Q: How does a nanobody grip a surface where acidic and basic side chains lie among hydrophobic patches? That is the problem posed by this site on zebrafish 8-oxo-dGDP phosphatase NUDT18.

The target is: MDSQSSILEENLEKILRGEGLEFDSVAEQVDPVTLRKNVCYIVGAVIFNSKEEVLMVQEAKRECYGRWYLPAGRMEECESILEALQREVREEAGIDCQPITLLLVQEQGPRWVRFIFLAEETGGSLKTTAEADDESLQAHWWDRKSPLPLRAHDILSLIDAGLKYRRNPWFPVTQPVDFPCHVVCQRLFLTFISSRADADDRLWLLMSNNNTSHHPRLPIVVSFRTYISKAVSKLIEDCMPSSYISVHIRGILGVQHNGRIPGKTDGICFNTLVLLENTEEGAEIGSPPSLETDCYRWQEVTNQGLKAKIIERIKDGSVLPFQSL

The starting nanobody is: QVQLQESGGGLVQAGGSLRLSCTTSGFTFSYYAFSWFRQAPGEEREFVGAISGSGGYTDYADSVKGRFTISRDNAKNTFYLQMNSLKTEDTAVYYCAKDIFGYSYGLTDSFFDYWGQGTQVTVSS

This is the structural model for those sequences.
């Protein structure tokens, strides 16, 4: 067995498990991002008690004073995403929590990202009006039925997602992992599947050609100046401009962030599952689209166990969704 | 070209049954999850149910749970909504929709990239 193939397969398994990989240098010159200077990360929590009531906080901010929302707030310097979540829930609601999984990643332009978590209560006690401060006035468990003046109704679908996930998870647990990154970017798990009526599906991955690497690597695209989907589309336009293909960003396999060194490790790497479909009608397609560059190559996944895992992930949608606002 | 087309709508008496079909083309059917939505006049569009790409996972709105069943036939590129014990409240235009993400449980309309034109279901008393 080729040692490069064994390393690749191990790295693919790590990405599928949500473990992440060391972040490689990007080919293009890009300035590092800096938290609270040119990027803003928000964390928010969906937490239920044993009665399936959801944890809510009453806003103290002038613009939404007295209205209710999920515990949520901006990340601070030198925090991990998980540390920020636990801090915000404690500050706003008085509750200690343990994150269970990401439910959704949201973006508004390339510089604003919100991480919505399902989490469980592990301690503390609800903040009372006697403890009101600039963070929040109080916290309560909401039965999801009684009238409550909400700051915004966007949280209703997030609460519903959290409830449904607890009852019947539809993707594996996905949490941010501790790997430094200097830009906002995506590592692309970019797939092409040839489906033939008389044979097993064949699976191909797009790989970077790297002159200095002793093992193949997944492509990285920078998202700093654009949305997740547009960054992927630009890579496809550059590599495969004449092909009859459609690009489907199926979701996020993992999130890498560290935050330890302000201005150097404030970036985020999303490990993103992408599926290419041939849009040419009536054709059985046995090979992936032609590449108009030598920066990338197609690598067939011949390990049957790994191939089966990837195809099942695509068919049953075992990935974290994202939303561009 | 991606297409979704509903069929099987019509007029039915309360307590009756109806089966809707959504026929698809232009993509590899088995790689995607699908949902049914409905919209009554003057109402917002409401989630009815969802099915995963393999059919191994399904979900339903509380208002239809136990009465409606979603299924799929990957050989025919078609998925179905079997509606039993119909009520006048089930009167609506029913839409099928393709999930962008593998299986998002129909959490929000923005998670669906292609929609059918809709089929009318009318339940008379």
């Amino acid at each position: 067995m080729d040692s490069q193939s064994s390393i690749l397969e191990e790295n693919l398994e790590k990405i599928l498990r949500g473990e992440g990989l060391e972040f490689d240098s990007v080919a293009e010159q890009v300035d590092p991002v800096t938290l609270r200077k040119n990027v803003c990360y928000i964390v928010g929590a969906v937490i239920f008690n044993s009665k399936e009531e959801v944890l809510m906080v009453q806003e103290a901010k002038r613009e939404c004073y007295g209205r209710w929302y999920l515990p949520a707030g901006r990340m601070e310097e030198c925090e991990s995403i998980l540390e920020a979540l636990q801090r915000e829930v404690r500050e706003e609601a008085g509750i200690d929590c343990q994150p269970i999984t990401l439910l959704l990643v949201q973006e508004q332009g390339p510089r604003w990202v919100r991480f919505i978590f399902l989490a469980e209560e592990t301690g503390g006690s609800l903040k009372t009006t006697a403890e009101a401060d600039d963070e929040s006035l109080q916290a309560h468990w909401w039965d999801r039925k009684s009238p409550l003046p909400l700051r915004a109704h966007d949280i209703l679908s997030l609460i519903d997602a959290g409830l449904k996930y607890r009852r019947n998870p539809w993707f594996p647990v996905t949490q941010p992992v501790d790997f430094p990154c200097h830009v906002v970017c995506q590592r692309l798990f970019l797939t092409f599947i040839s489906s033939r009526a008389d044979a097993d599906d064949r699976l191909w991955l797009l790989m970077s050609n790297n002159n200095t690497s002793h093992h193949p690597r997944l492509p990285i695209v920078v998202s700093f100046r654009t949305y997740i989907s547009k960054a992927v589309s630009k890579l496809i336009e550059d590599c495969m401009p004449s092909s009859y293909i459609s690009v489907h960003i199926r979701g996020i396999l993992g999130v890498q962030h560290n935050g330890r060194i302000p201005g150097k490790t404030d970036g985020i790497c999303f490990n993103t599952l992408v599926l290419l479909e041939n849009t040419e009608e009536g054709a059985e397609i046995g090979s992936p689209p032609s590449l108009e560059t030598d920066c990338y190559r197609w690598q067939e996944v011949t390990n049957q166990g790994l191939k089966a895992k990837i195809i099942e992930r695509i068919k049953d949608g075992s990935v974290l969704p994202f939303q561009s606002l | 070209q991606v297409q979704l087309q509903e069929s099987g709508g019509g007029l039915v008496q309360a307590g009756g049954s109806l089966r809707l079909s959504c026929t698809t083309s232009g993509f590899t059917f088995s790689y995607y999850a699908f949902s049914w939505f409905r919209q009554a006049p003057g109402e917002e569009r409401e989630f009815v149910g969802a099915i995963s790409g393999s059919g191994g996972y399904t979900d339903y709105a509380d208002s239809v749970k136990g009465r409606f069943t979603i299924s799929r036939d990957n050989a025919k590129n078609t998925f179905y909504l079997q509606m039993n014990s119909l009520k006048t409240e089930d009167t609506a235009v029913y839409y099928c929709a393709k999930d962008i993400f593998g299986y998002s449980y129909g959490l929000t309309d923005s998670f669906f990239d292609y929609w059918g034109q809709g089929t009318q279901v009318t339940v008379s008393s």

A: It has to cover greasy surface while finding partners for the polar groups it buries. The structures and binding effects here, however plausible, are computed rather than measured. Numbering runs sequentially along each chain, with no antibody scheme, and all mutations are in the binder.

Q: The first trial makes T to K at position 28, G to R at 56, Y to R at 57 and F to Y at 111. T28 hydrogen-bonds to target E277, G56 has no stable partner, Y57 rests on target D316, and F111 on target L104 and P321. Is the variant expected to be worse at binding?

A: No, it is predicted to be better, and becomes the working design. In CDR2, R56 forms salt bridges with target E312 and D316, while R57 hydrogen-bonds to target S318 and the N168 backbone. K28 stays against target E277, and Y111 against target L104. Pairing with the acidic helix probably helps, though no mutation is isolated.

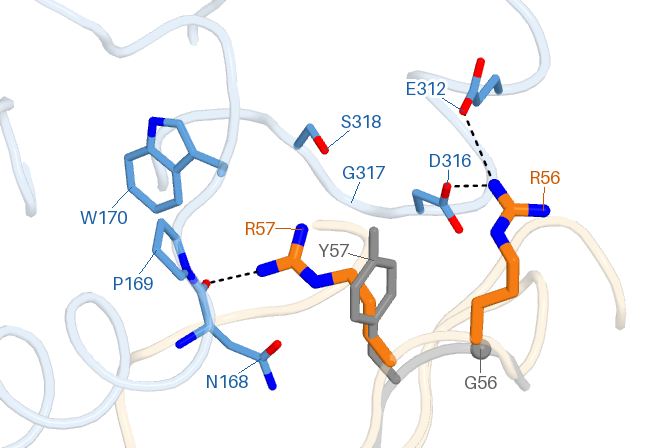
Y to R at position 57 and G to R at 56, with old side chains gray, new ones orange, and target residues, including N168, E312, D316 and S318, blue. Throughout, dashed lines are the polar contacts of just the one model drawn; the text goes by what most predictions agree on, which may be fewer bonds.

Q: Next come K to T at position 28 and R to Y at 57, replacing those contacts with target E277, N168 and S318. Which is predicted to bind more strongly, variant or working design?

A: The working design, by prediction, so it stays. T28 hydrogen-bonds to target E277 and Y57 returns to target D316, while binder D59 loses a salt bridge to target R167. At least one of K28 and R57 seems useful, perhaps through positive charge near target acids.

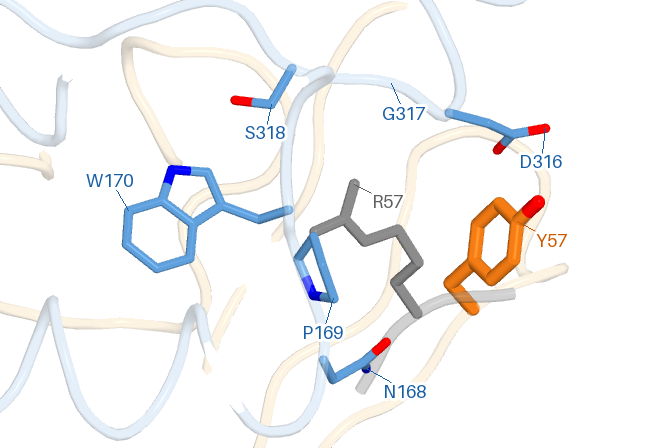
R to Y at position 57, with target N168, D316 and S318.

Q: Take Y to E at position 31, Y to N at 32 and F to Q at 101. In CDR1, Y31 lies against target I193, I311, I314 and K315, and Y32 against target H248, R250 and E277. In CDR3, F101 covers target R250, G251, P321 and F322. Is the modelled binder stickier?

A: No, it is predicted to be far less sticky, and is dropped. No reliable bound arrangement emerges. Swapping aromatic rings for polar groups probably removes important packing, but the loss cannot be apportioned.

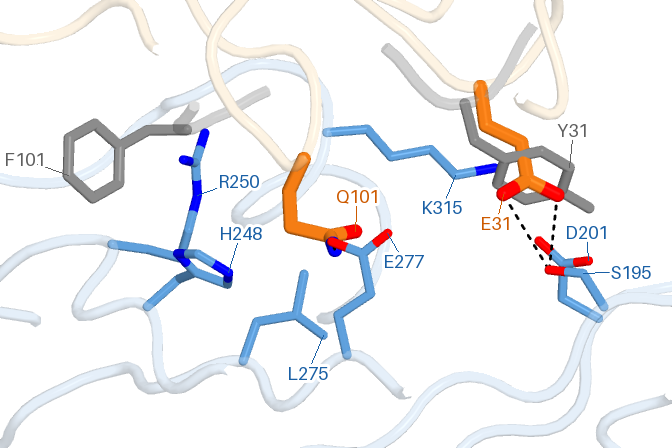
Y to E at position 31 and F to Q at 101, with the old binder overlaid on the new pose near target D201, R250 and K315.

Q: Suppose the working design acquires Y to D at position 32, G to Y at 53, R to W at 57 and Y to H at 111. Y32 hydrogen-bonds to target H248 and E277, G53 to the target K315 backbone, and R57 to target N168 and S318; Y111 touches target L104. Which way would binding move?

A: Sharply downward in the prediction, so none is kept. The binder cannot be placed with confidence. Losing the Y32 ring or crowding the close backbone approach at G53 could be responsible.

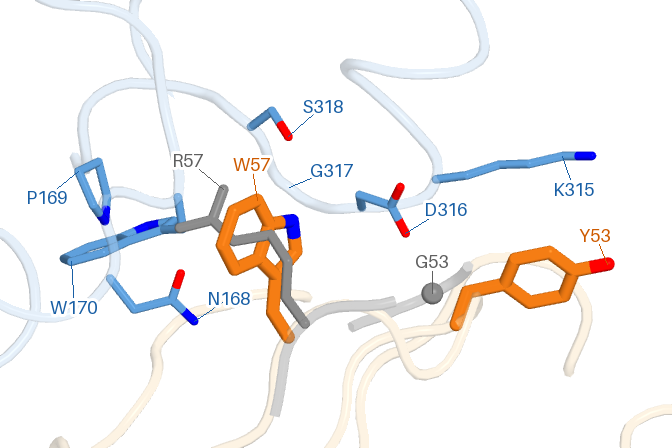
R to W at position 57 and G to Y at 53, with target W170, K315 and D316.

Q: What about F to M at position 34, T to K at 108, D to E at 109 and S to E at 110? F34 and D109 lack lasting contacts, T108 grazes target S157, and S110 hydrogen-bonds to target Q323. Is this variant worse?

A: No, its predicted binding is slightly better, and all four carry forward. None of the new side chains holds onto the target, although binder S54 now leans on target K315 and binder Y105 on target P321. The contacts offer no direct explanation.

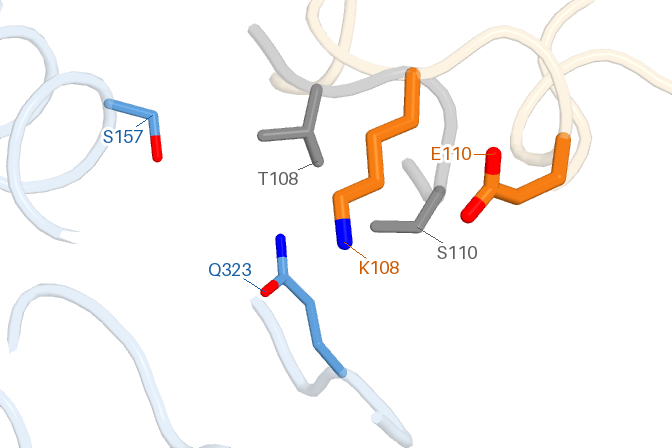
T to K at position 108 and S to E at 110, with target S157 and Q323.

Q: How does A to S at position 33, where alanine has no regular target contact, rank against the working design?

A: They look equivalent in the prediction, and A33 stays. Serine finds no partner either, so this CDR1 position seems to accept either small residue.

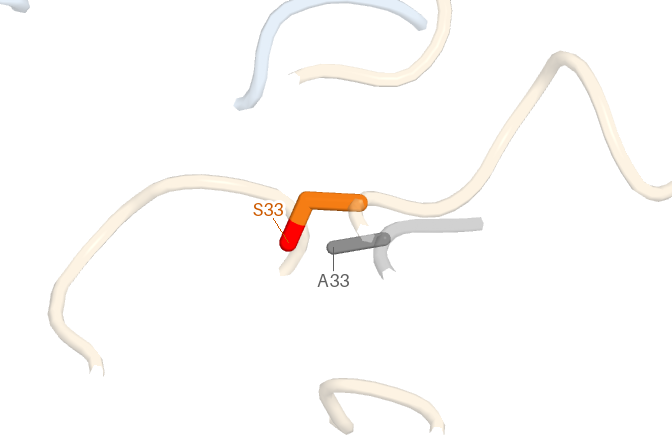
A to S at position 33, with no target residue near enough to draw.

Q: Are D to Y at position 59 and K to T at 108 expected to make the binder stickier? D59 now forms a salt bridge with target K164, while K108 is unengaged.

A: No, it is modelled as slightly less sticky, and neither is kept. Y59 lies against target K164, T108 stays free, and binder R56 loses its bridge to target D316. Weaker charge pairing may explain the small drop.

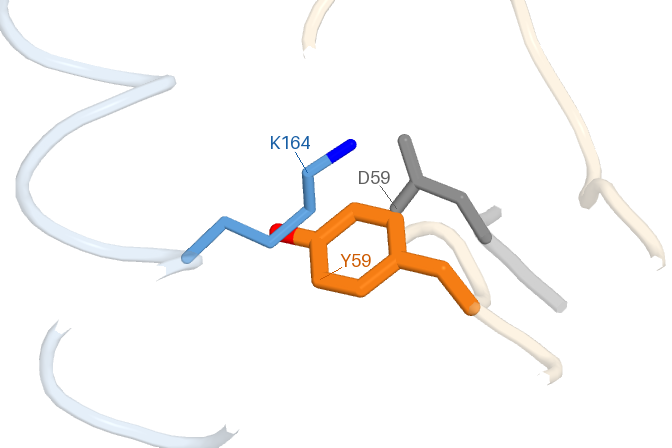
D to Y at position 59, with target K164.

Q: Where would binding go with Y to N at position 31 alone? Y31 nestles among target I193, I311, I314 and K315, hydrogen-bonding to target D201 and, through its backbone, to target R250.

A: Far downward, the prediction says, so Y31 stays. No trustworthy pose remains, and this time a single mutation is responsible. Asparagine is probably too short and polar to cover the isoleucines while reaching target D201.

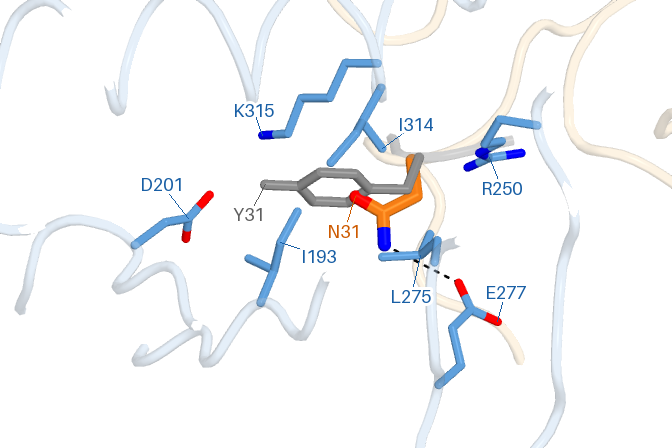
Y to N at position 31, with target I193, D201, I314 and K315.

Q: Consider L to E at position 107 with K to T at 108. L107 only brushes target S157, and K108 has no fixed partner. Is computed binding worse?

A: No, predicted binding is comparable, and the working design stands. E107 gains salt bridges with target K164 and R167, while T108 makes no stable contact. The cost of stripping water from those charges may cancel their attraction.

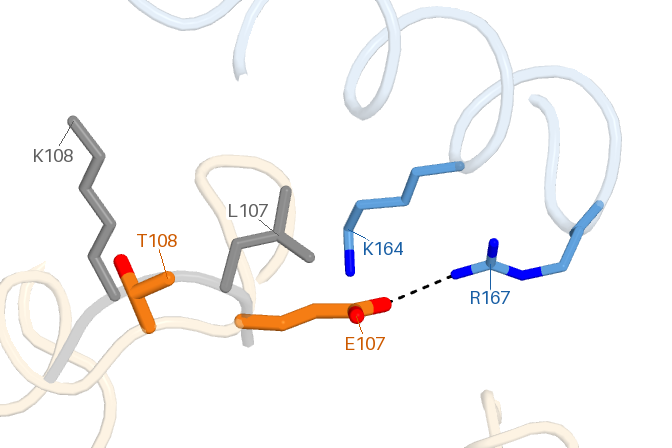
L to E at position 107 and K to T at 108, with the old binder overlaid on the new pose near target K164 and R167.

Q: Now rank S to K at position 30 plus K to T at 108 against the working design. S30 just reaches target K315, and K108 is still free.

A: The working design is predicted to bind more strongly, and stays. K30 bridges to target D201 but also presses against the positive target K315, while T108 skims target S157. Repulsion at position 30 is a plausible cause, though it is not tested alone.

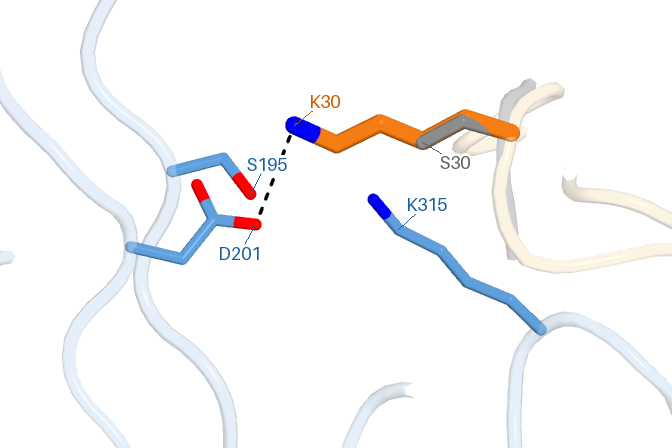
S to K at position 30, with target S195, D201 and K315.

Q: Do K to E at position 65 and K to R at 98 add predicted stickiness? Framework K65 sits near the like charge of target R167, and K98 in CDR3 lightly touches target H248.

A: Yes, the variant is computed to be stickier and becomes the working design. R98 forms a salt bridge with target E277, while E65 has no persistent contact. Arginine's reach, relief of repulsion, or both could explain the gain.

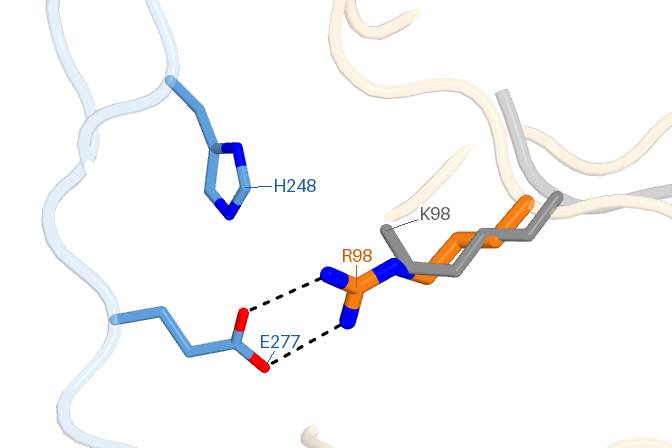
K to R at position 98, with target H248 and E277.

Q: Imagine D to Y at position 59, E to K at 65 and K to T at 108. D59 pairs with target K164, E65 is free, and K108 grazes target Q323. Which way does binding move?

A: Probably nowhere: the prediction is flat, and none is adopted. Y59 rests on target K164, K65 again approaches target R167, and T108 is unengaged. This points toward R98 as the main source of the previous gain, and suggests the D59 bridge matters little.

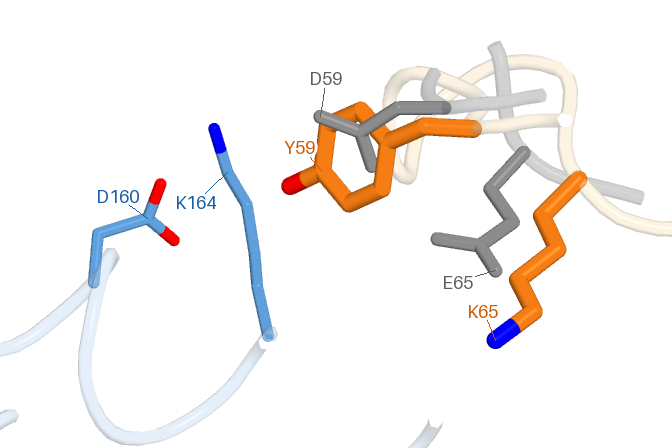
D to Y at position 59 and E to K at 65, with target D160 and K164.

Q: Is R to W at position 57 worse? R57 currently lies on target W170 and hydrogen-bonds to the target P169 backbone.

A: No, they are comparable in the model, and R57 remains. W57 spreads over target N168, W170 and D316. Broad packing apparently substitutes for arginine's polar contact, so positive charge seems optional here.

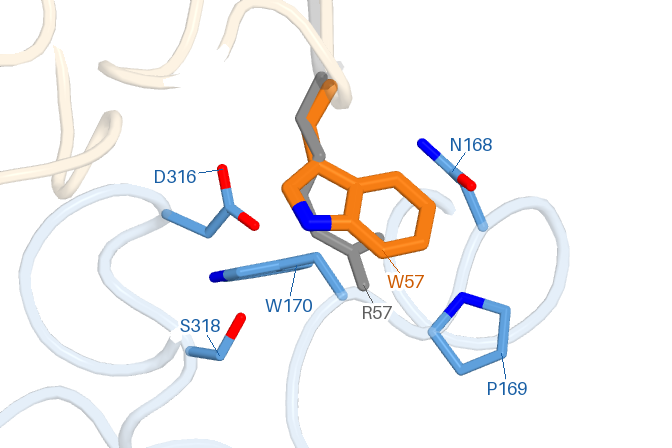
R to W at position 57, with target N168, W170 and D316.

Q: Which has the stronger predicted binding, the working design or one with A to S at position 33 and K to T at 108? A33 has no target partner, and K108 only skims target Q323.

A: Neither, by prediction, so nothing changes. S33 stays unengaged and T108 skims the same residue, suggesting both positions are peripheral.

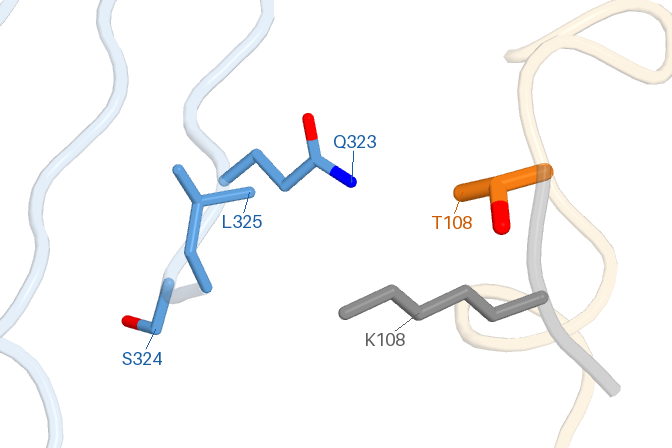
K to T at position 108, with target Q323, S324 and L325.

Q: Does S to E at position 54 make the modelled binder stickier? S54 touches target K315, shares a backbone hydrogen bond with it, and hydrogen-bonds to target D316.

A: No, it is expected to be about equally sticky, and S54 stays. E54 gains a salt bridge with target K315 but gives up both hydrogen bonds, probably an even trade.

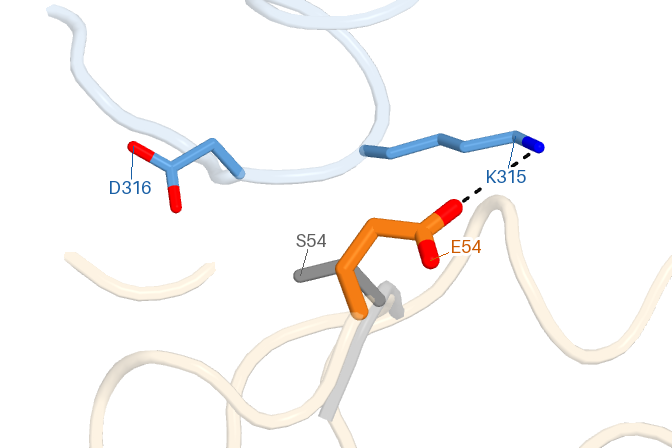
S to E at position 54, with target K315 and D316.

Q: Which design is best overall?

A: The one carrying K28, M34, R56, R57, E65, R98, K108, E109, E110 and Y111, which is predicted to bind far better than the start, with a confidently modelled interface.

Its sequence is: QVQLQESGGGLVQAGGSLRLSCTTSGFKFSYYAMSWFRQAPGEEREFVGAISGSGRRTDYADSVEGRFTISRDNAKNTFYLQMNSLKTEDTAVYYCARDIFGYSYGLKEEYFDYWGQGTQVTVSS

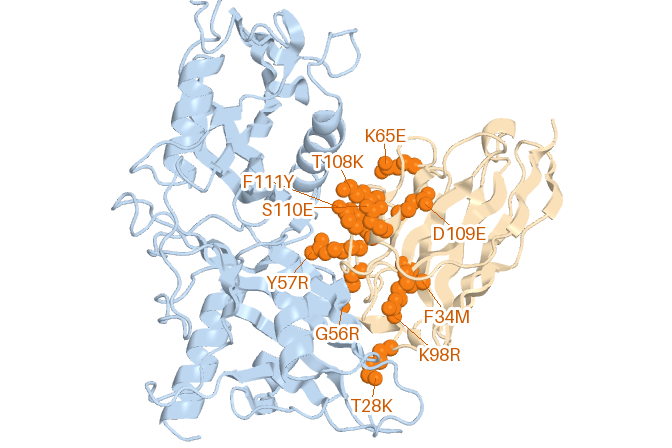
The final complex, with the target pale blue, the binder pale orange, and side chains that differ from the start as orange spheres.

Q: What does this target want from a binder?

A: The predictions most clearly favor tyrosine at position 31, covering the target's isoleucine patch and bonding to its D201. With less direct evidence, they favor Y32 against target H248, a small residue at 53 beside target K315, and arginines at 56 and 98 to meet target E312, D316 and E277. Position 57 accepts arginine or tryptophan against target W170, while 33, 54, 107 and 108 appear tolerant.

They disfavor trading the aromatic rings at 31, 32 and 101 for polar groups, although only 31 is tested alone, and they caution against lysine at 30 beside target K315. An extra salt bridge does not by itself promise stronger predicted binding, especially when it replaces hydrogen bonds or brings like charges together.